# Fitting a minibinder to a helix-turn-helix protein

The site on this target, a helix-turn-helix protein from Thermomonosporaceae, posed a mixed chemical problem. A small patch of leucine, valine and alanine lay between an arginine-bearing loop and a run of acidic residues, so a binder had to meet nonpolar surface and both kinds of charge. Every structure and binding effect described here was predicted by computation, not measured.

Target sequence, possibly one domain of the protein: MKQQRFLQVDGDSLRRLRLGHRLRQADLASVAGIDTSYLSLLETGRRRRASLAVVQRLAEALAVDMTELGVNEQQLQREGE

Starting minibinder, 84 residues: QFRPVGPSEAPKGPLTEKKRKFLRSLARRLQKKFPEFSLLQKYENGSIILHVFASPETPNAKEKFREIVKEFRESLEKFLKENQ

Backbone model:
Amino acid sequence: MKQQRFLQVDGDSLRRLRLGHRLRQADLASVAGIDTSYLSLLETGRRRRASLAVVQRLAEALAVDMTELGVNEQQLQREGE
Amino acid sequence: QFRPVGPSEAPKGPLTEKKRKFLRSLARRLQKKFPEFSLLQKYENGSIILHVFASPETPNAKEKFREIVKEFRESLEKFLKENQ
């Protein structure tokens, strides 16, 4: 069965990207398929990690690479080893 | 704060890394061309759903939404034909 891996998210970067799009948290959360409260926790740093699937959906929605959300490229490579 | 104008779905196909990079670039170009809008992409079951948001005071938002969607679809279709 596939293991769920959680990645470190930079909440300040996520918030800045959302505000750059001039969107409410509810709007971004709806597109990304997550709860608005969960997005709020990520942005404030109350939750510092999110699954690969969640991080990828946020990056795709905002048209950025996952590293722009604070994901470490070395961590992704090392998790494969 | 921007408000939704509507979603629009683009043709299905596998989400390769080349396609992902193209879609990111396309979204950024359209965002620059239509700065009164915000364009979010959702990938679901091989489909690309474009969610478009506009400020409440944007004139002709629905007409411009259709223009954005048309350009998004045409650009993506051209990319797909050129890249099999």

A script chose the substitutions, and each trial was made on, and compared with, the best design so far.

## Trial 1: Arg24 to Ser, Leu40 to Phe

Binder Arg24, in helix 1, lay against target Ala63, Val64 and Asp65 and formed a salt bridge with the aspartate. Binder Leu40, in strand 2, nestled among target His21, Leu23, Leu28, Val31 and Ala61. With Ser and Phe in their places, the modelled interface deteriorated sharply. No reliable bound arrangement emerged. A lost salt bridge or an oversized ring could each have been responsible.

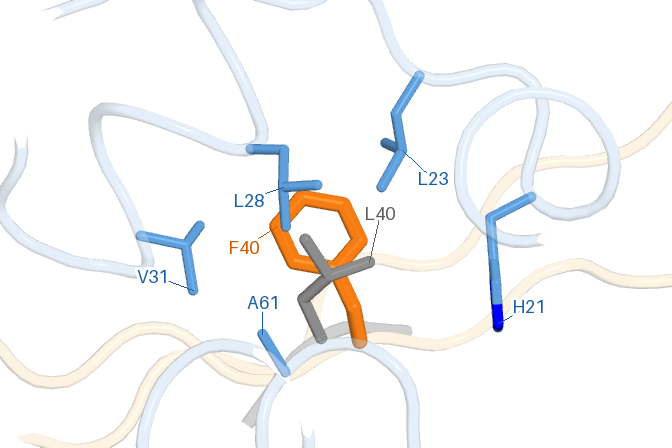
Leu40 to Phe, with the old side chain gray, the new one orange, and target His21, Leu23, Leu28, Val31 and Ala61 blue. Here and below, any dashes link polar atoms that lie close in one sampled model; some don't hold up in repeat predictions, and the text doesn't count them.

## Trial 2: Ser38 to Arg

Ser38, in binder strand 2, touched target His21 and hydrogen-bonded to both its backbone and its side chain. The Arg variant was a far poorer predicted binder and could not be placed on the target with confidence. Arginine probably could not reproduce the close hydrogen bonds of a small hydroxyl.

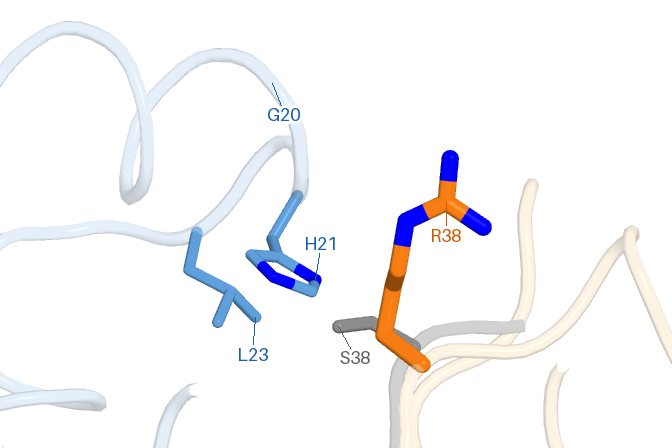
Ser38 to Arg beside target Gly20, His21 and Leu23.

## Trial 3: Gln1 to Glu, Gln41 to Phe

The binder's N-terminal Gln1 rested on target Arg24 and hydrogen-bonded to its backbone, while Gln41 in strand 2 shared a backbone hydrogen bond with target Ala61. The modelled interface deteriorated with these substitutions. Glu1 traded its hydrogen bond for a salt bridge with target Arg24, and Phe41 kept the backbone bond. The trade may have been unfavorable, but neither substitution was tested alone.

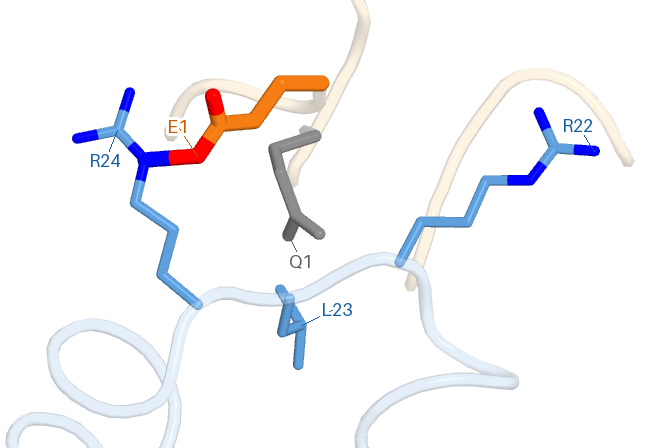
Gln1 to Glu near target Arg22, Leu23 and Arg24.

## Trial 4: Leu40 to Val

Binder Leu40, seated in the target's nonpolar patch, was shortened to Val. The result was a much poorer predicted binder, with no dependable placement. Valine is also hydrophobic, so leucine's reach and shape appeared to matter.

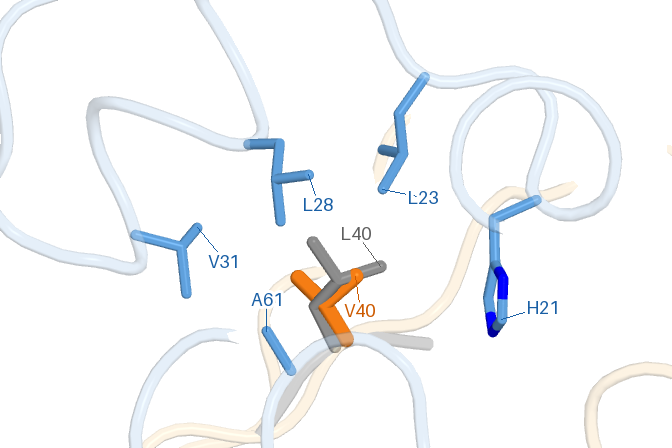
Leu40 to Val amid target His21, Leu23, Leu28, Val31 and Ala61.

## Trial 5: Ala27 to Leu, Leu40 to Val

Ala27, in binder helix 1, only grazed target Ala63. It became Leu while the patch-filling Leu40 became Val, and the modelled interface deteriorated greatly. The binding geometry was again uncertain. Val40 alone had been enough for such a loss, and Leu27 did not compensate.

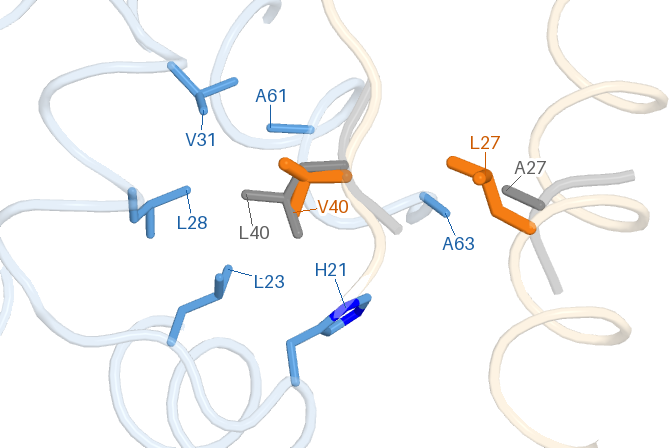
Leu40 to Val and Ala27 to Leu with target His21, Leu23, Leu28, Val31, Ala61 and Ala63.

## Trial 6: Ala27 to Tyr, Phe37 to Met

Both binder residues made only glancing contact, Ala27 with target Ala63 and the loop residue Phe37 with target Arg22. Replacing them gave a far poorer predicted binder that lacked a trustworthy bound position. Tyrosine may have been too bulky for an alanine's space, although Met37 could also have contributed.

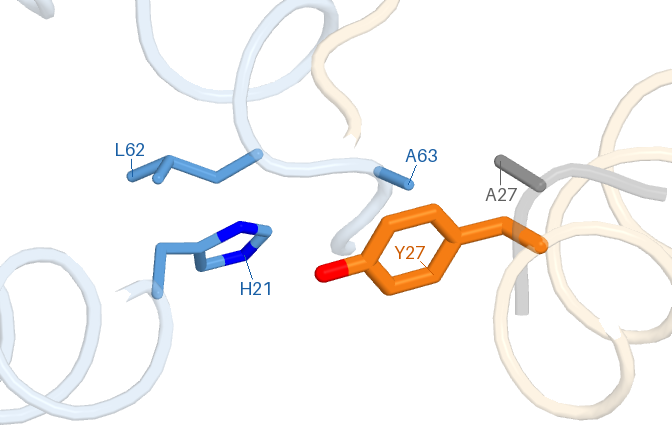
Ala27 to Tyr near target His21, Leu62 and Ala63.

## Trial 7: Arg20 to Ala

Binder Arg20 reached from helix 1 to form a salt bridge with target Glu60. When it was trimmed to Ala, the modelled interface deteriorated. Ala20 made no lasting contact, and the missing charge pair was the likely cost. The starting design remained the best so far.

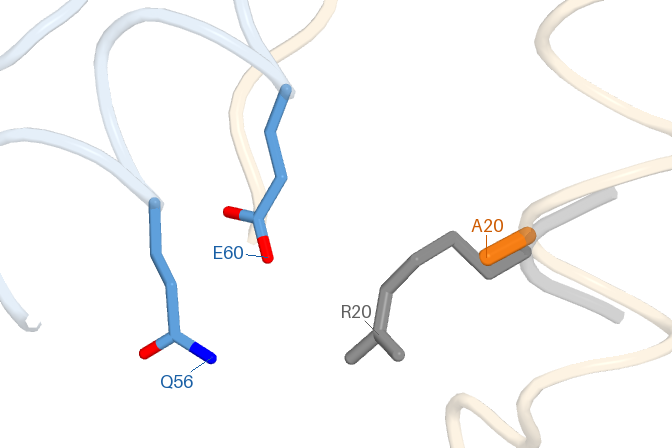
Arg20 to Ala with target Gln56 and Glu60.

## Trial 8: Phe34 to Tyr

Phe34 sat in a binder loop without persistent target contact. Adding a hydroxyl made a better predicted binder, and Tyr34 was carried forward. It too stayed off the target, and the backbone bond from binder Gln41 to target Ala61 disappeared. The contacts did not explain the gain.

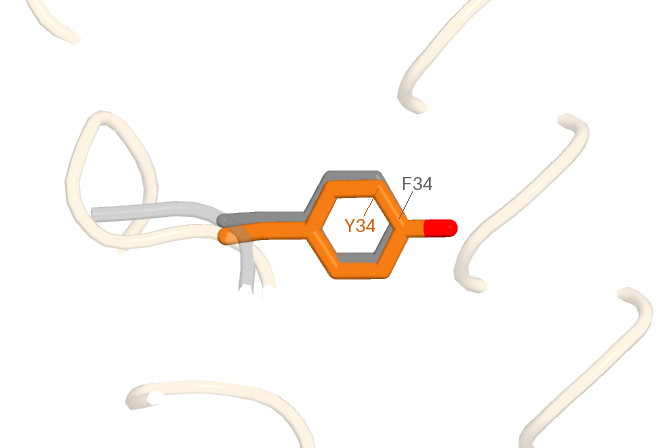
Phe34 to Tyr, with no target residue close enough to draw.

## Trial 9: Glu36 to Asp

Glu36, in the same loop, also had no regular partner on the target. Shortening it left the modelled interface essentially unchanged, and the variant was set aside. Asp36 kept the charge and likewise found no partner, though the backbone bond of binder Gln41 returned.

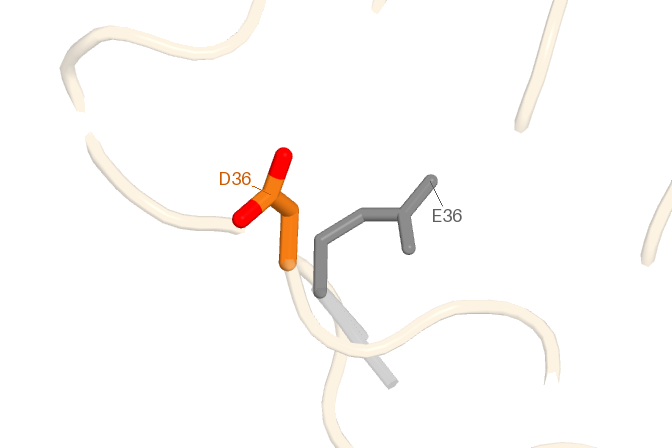
Glu36 to Asp, with no target residue within drawing range.

## Trial 10: Phe2 to Leu, Val5 to Ile

Phe2, in the binder's N-terminal loop, leaned on target Arg22 and paired with it backbone to backbone. Val5, in strand 1, had no stable contact. The modelled interface improved, and both substitutions were kept. Leu2 preserved the contacts, Ile5 added none, and the backbone of binder Phe37 gained a hydrogen bond to target Arg22. That bond may have helped, but the credit could not be assigned to either substitution.

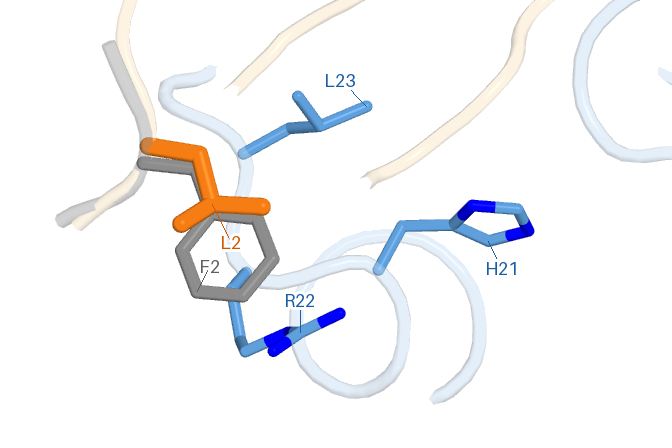
Phe2 to Leu beside target His21, Arg22 and Leu23.

## Trial 11: Arg28 to Asp

From binder helix 1, Arg28 hydrogen-bonded to the backbone of target Ala63 and formed a salt bridge with target Glu68. Reversing its charge produced a poorer predicted binder. Asp28 held neither contact, and its carboxylate was plausibly repelled by this acidic side of the target.

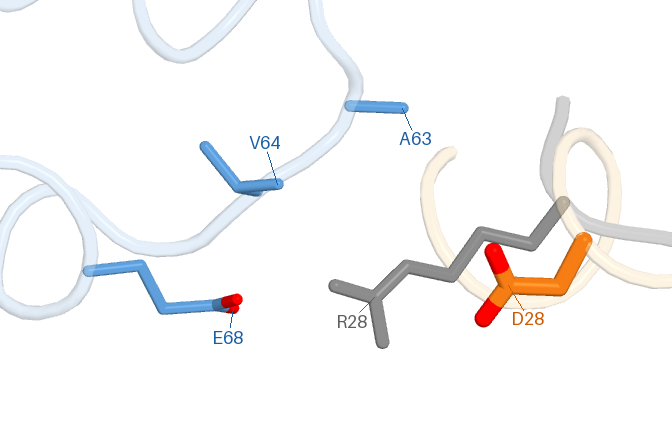
Arg28 to Asp near target Ala63, Val64 and Glu68.

## Trial 12: Pro7 to Tyr, Glu36 to Asp

Pro7, in binder strand 1, had no sustained target contact, while binder Glu36 now brushed target Arg22. The double variant was a better predicted binder and became the best design so far. Neither new residue added contacts, and binder Leu40 lost touch with target Leu28. Asp36 had been neutral in an earlier background, which pointed tentatively to position 7, where removing proline may have suited the strand.

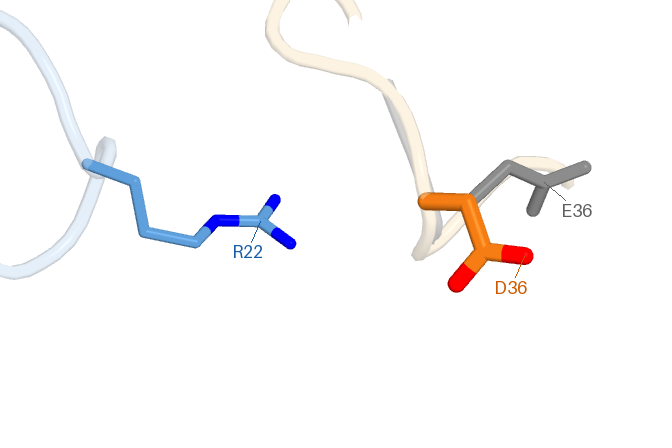
Glu36 to Asp next to target Arg22.

## Trial 13: Arg3 to Lys, Arg20 to Asp

Binder Arg3, in strand 1, lay against the like-charged target Arg24, and binder Arg20 paired with target Glu60. With both replaced, the modelled interface deteriorated. Lys3 stayed near the positive charge but lost the packing, Asp20 set acid beside acid, and binder Arg24 lost its salt bridge to target Asp65. Together with the Ala20 result, this suggested that positive charge at position 20 was useful, although Lys3 was not isolated.

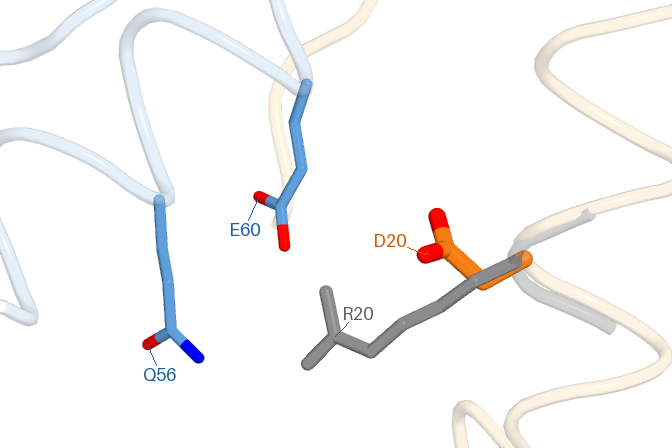
Arg20 to Asp with target Gln56 and Glu60.

## Trial 14: Arg28 to Gln, Leu39 to Phe

Binder Arg28 still engaged target Ala63 and Glu68, and Leu39 in strand 2 skimmed target His21 and Ala61. Predicted binding was about the same after the substitutions, which were not kept. Gln28 lost the arginine's contacts and Phe39 stayed peripheral. Among other shifts, binder Leu40 gained target Leu28 and Leu62, while binder Ser38 lost a hydrogen bond to target His21. The Arg28 contacts seemed dispensable, unless other changes offset their loss.

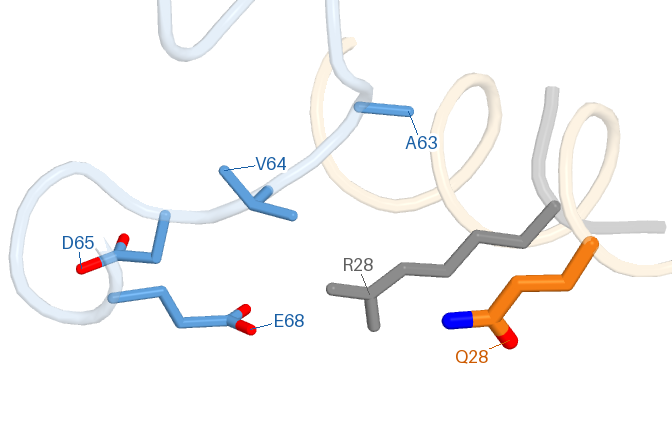
Arg28 to Gln near target Ala63, Val64, Asp65 and Glu68.

## Trial 15: Leu15 to His, Arg28 to Tyr

Leu15, a binder loop residue with no consistent target contact, was replaced along with Arg28, the partner of target Ala63 and Glu68. The modelled interface improved, and both substitutions were carried forward. Neither new side chain settled on the target. Binder Leu40 regained target Leu28, binder Lys42 left target Val31, and binder Glu17 came near the like-charged target Asp65. Better seating of Leu40 may have helped, but the same contact had returned in the previous two trials without a gain, so the cause remained unclear.

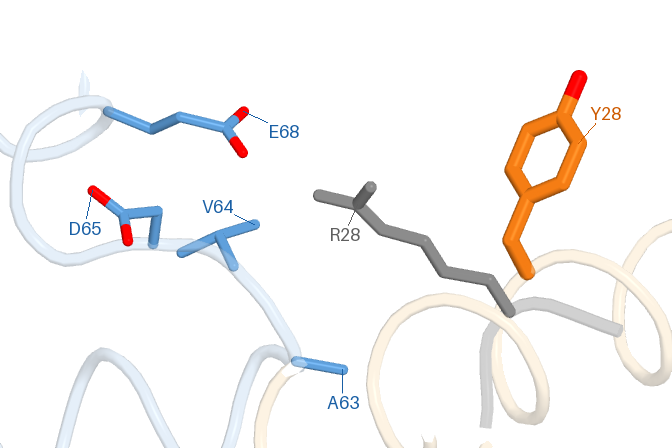
Arg28 to Tyr near target Ala63, Val64, Asp65 and Glu68.

## Trial 16: Tyr7 to Ser, Pro56 to Glu

Neither Tyr7 in binder strand 1 nor Pro56 in a binder loop engaged the target steadily. Their replacement made no appreciable difference to the modelled interface and was not adopted. Ser7 and Glu56 also stayed clear, suggesting that position 7 did not need an aromatic ring.

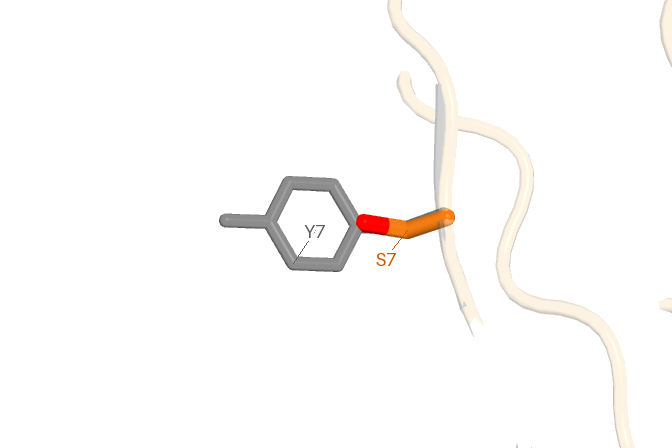
Tyr7 to Ser, with no target residue near enough to show.

## Trial 17: Gln31 to Trp, Leu39 to Ile

Gln31, in binder helix 1, lightly touched target His21, as binder Leu39 did target His21 and Ala61. This pair of substitutions yielded a poorer predicted binder. Trp31 grazed target Arg22, Ile39 kept the faint contacts, and binder Lys42 returned to target Val31. These small shifts offered no clear explanation.

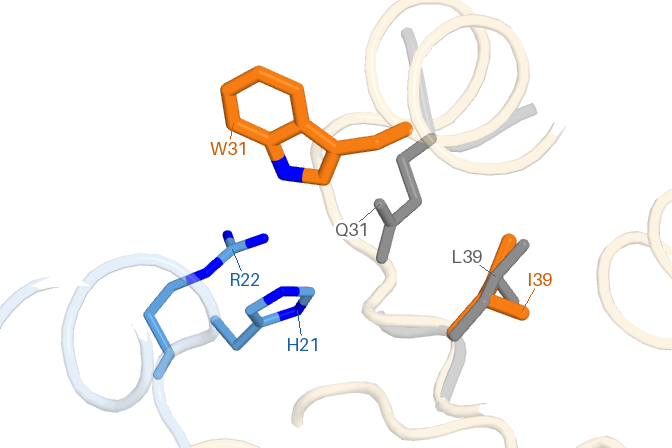
Gln31 to Trp and Leu39 to Ile with target His21 and Arg22.

## Trial 18: Phe37 to His, Tyr43 to His

The backbone of binder Phe37 hydrogen-bonded to target Arg22, and Tyr43 in strand 2 rested on target Glu60. With histidine at both positions, the modelled interface held roughly level, and the variant was not retained. Both contacts survived, probably because one used the backbone and a smaller ring could supply the other. Binder Leu40 exchanged target His21 for Leu62.

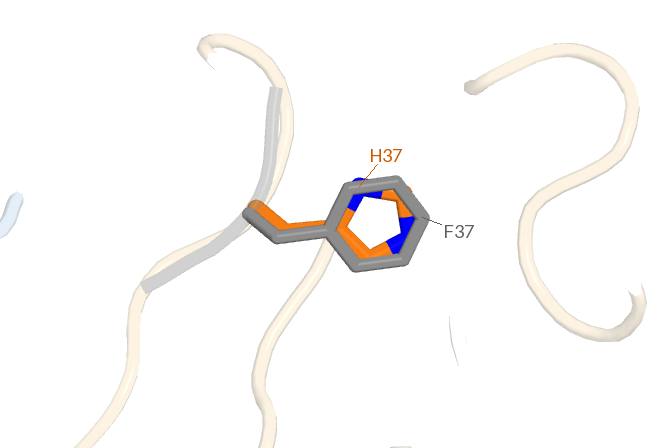
Phe37 to His, with no target residue close enough to appear.

## The best design overall

The design from trial 15 was the overall best and a far better predicted binder than the start. It carried Phe2 to Leu, Val5 to Ile, Pro7 to Tyr, Leu15 to His, Arg28 to Tyr, Phe34 to Tyr and Glu36 to Asp.

Final sequence: QLRPIGYSEAPKGPHTEKKRKFLRSLAYRLQKKYPDFSLLQKYENGSIILHVFASPETPNAKEKFREIVKEFRESLEKFLKENQ

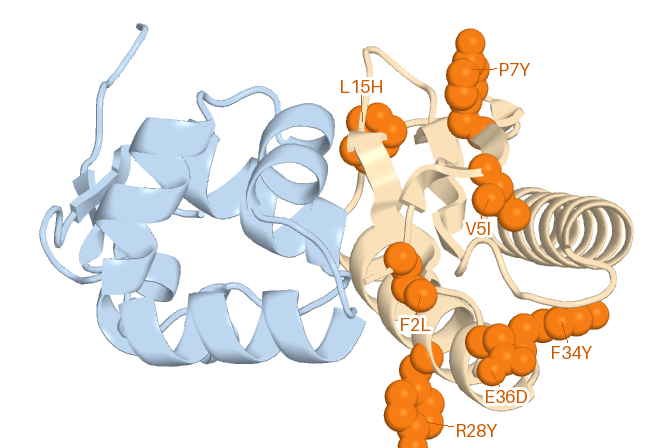
The whole final complex, with the target pale blue, the binder pale orange and side chains that differ from the start as orange spheres.

## What this target wants from a binder

The predictions favored an interface built around binder strand 2, with leucine at position 40 filling the nonpolar patch and a small hydrogen-bonding serine at 38 against target His21. Binder Tyr43, His51 and Phe53 added ring contacts nearby. On the acidic flank they favored arginine at binder position 20, paired with target Glu60, and probably at 24, paired with target Asp65. Target Arg22 was held by backbone hydrogen bonds from binder positions 2, 35 and 37, and positions 2 and 37 each accepted another side chain.

The predictions argued against valine at binder position 40, arginine at 38, loss of the positive charge at 20 and an acid at 28, where neutral residues were tolerated. Large rings at 27, 31 and 40 were suspect, though tested only alongside other substitutions. Predicted gains came mostly from positions with little or no target contact, which favors preserving the central side chains while varying the surrounding scaffold.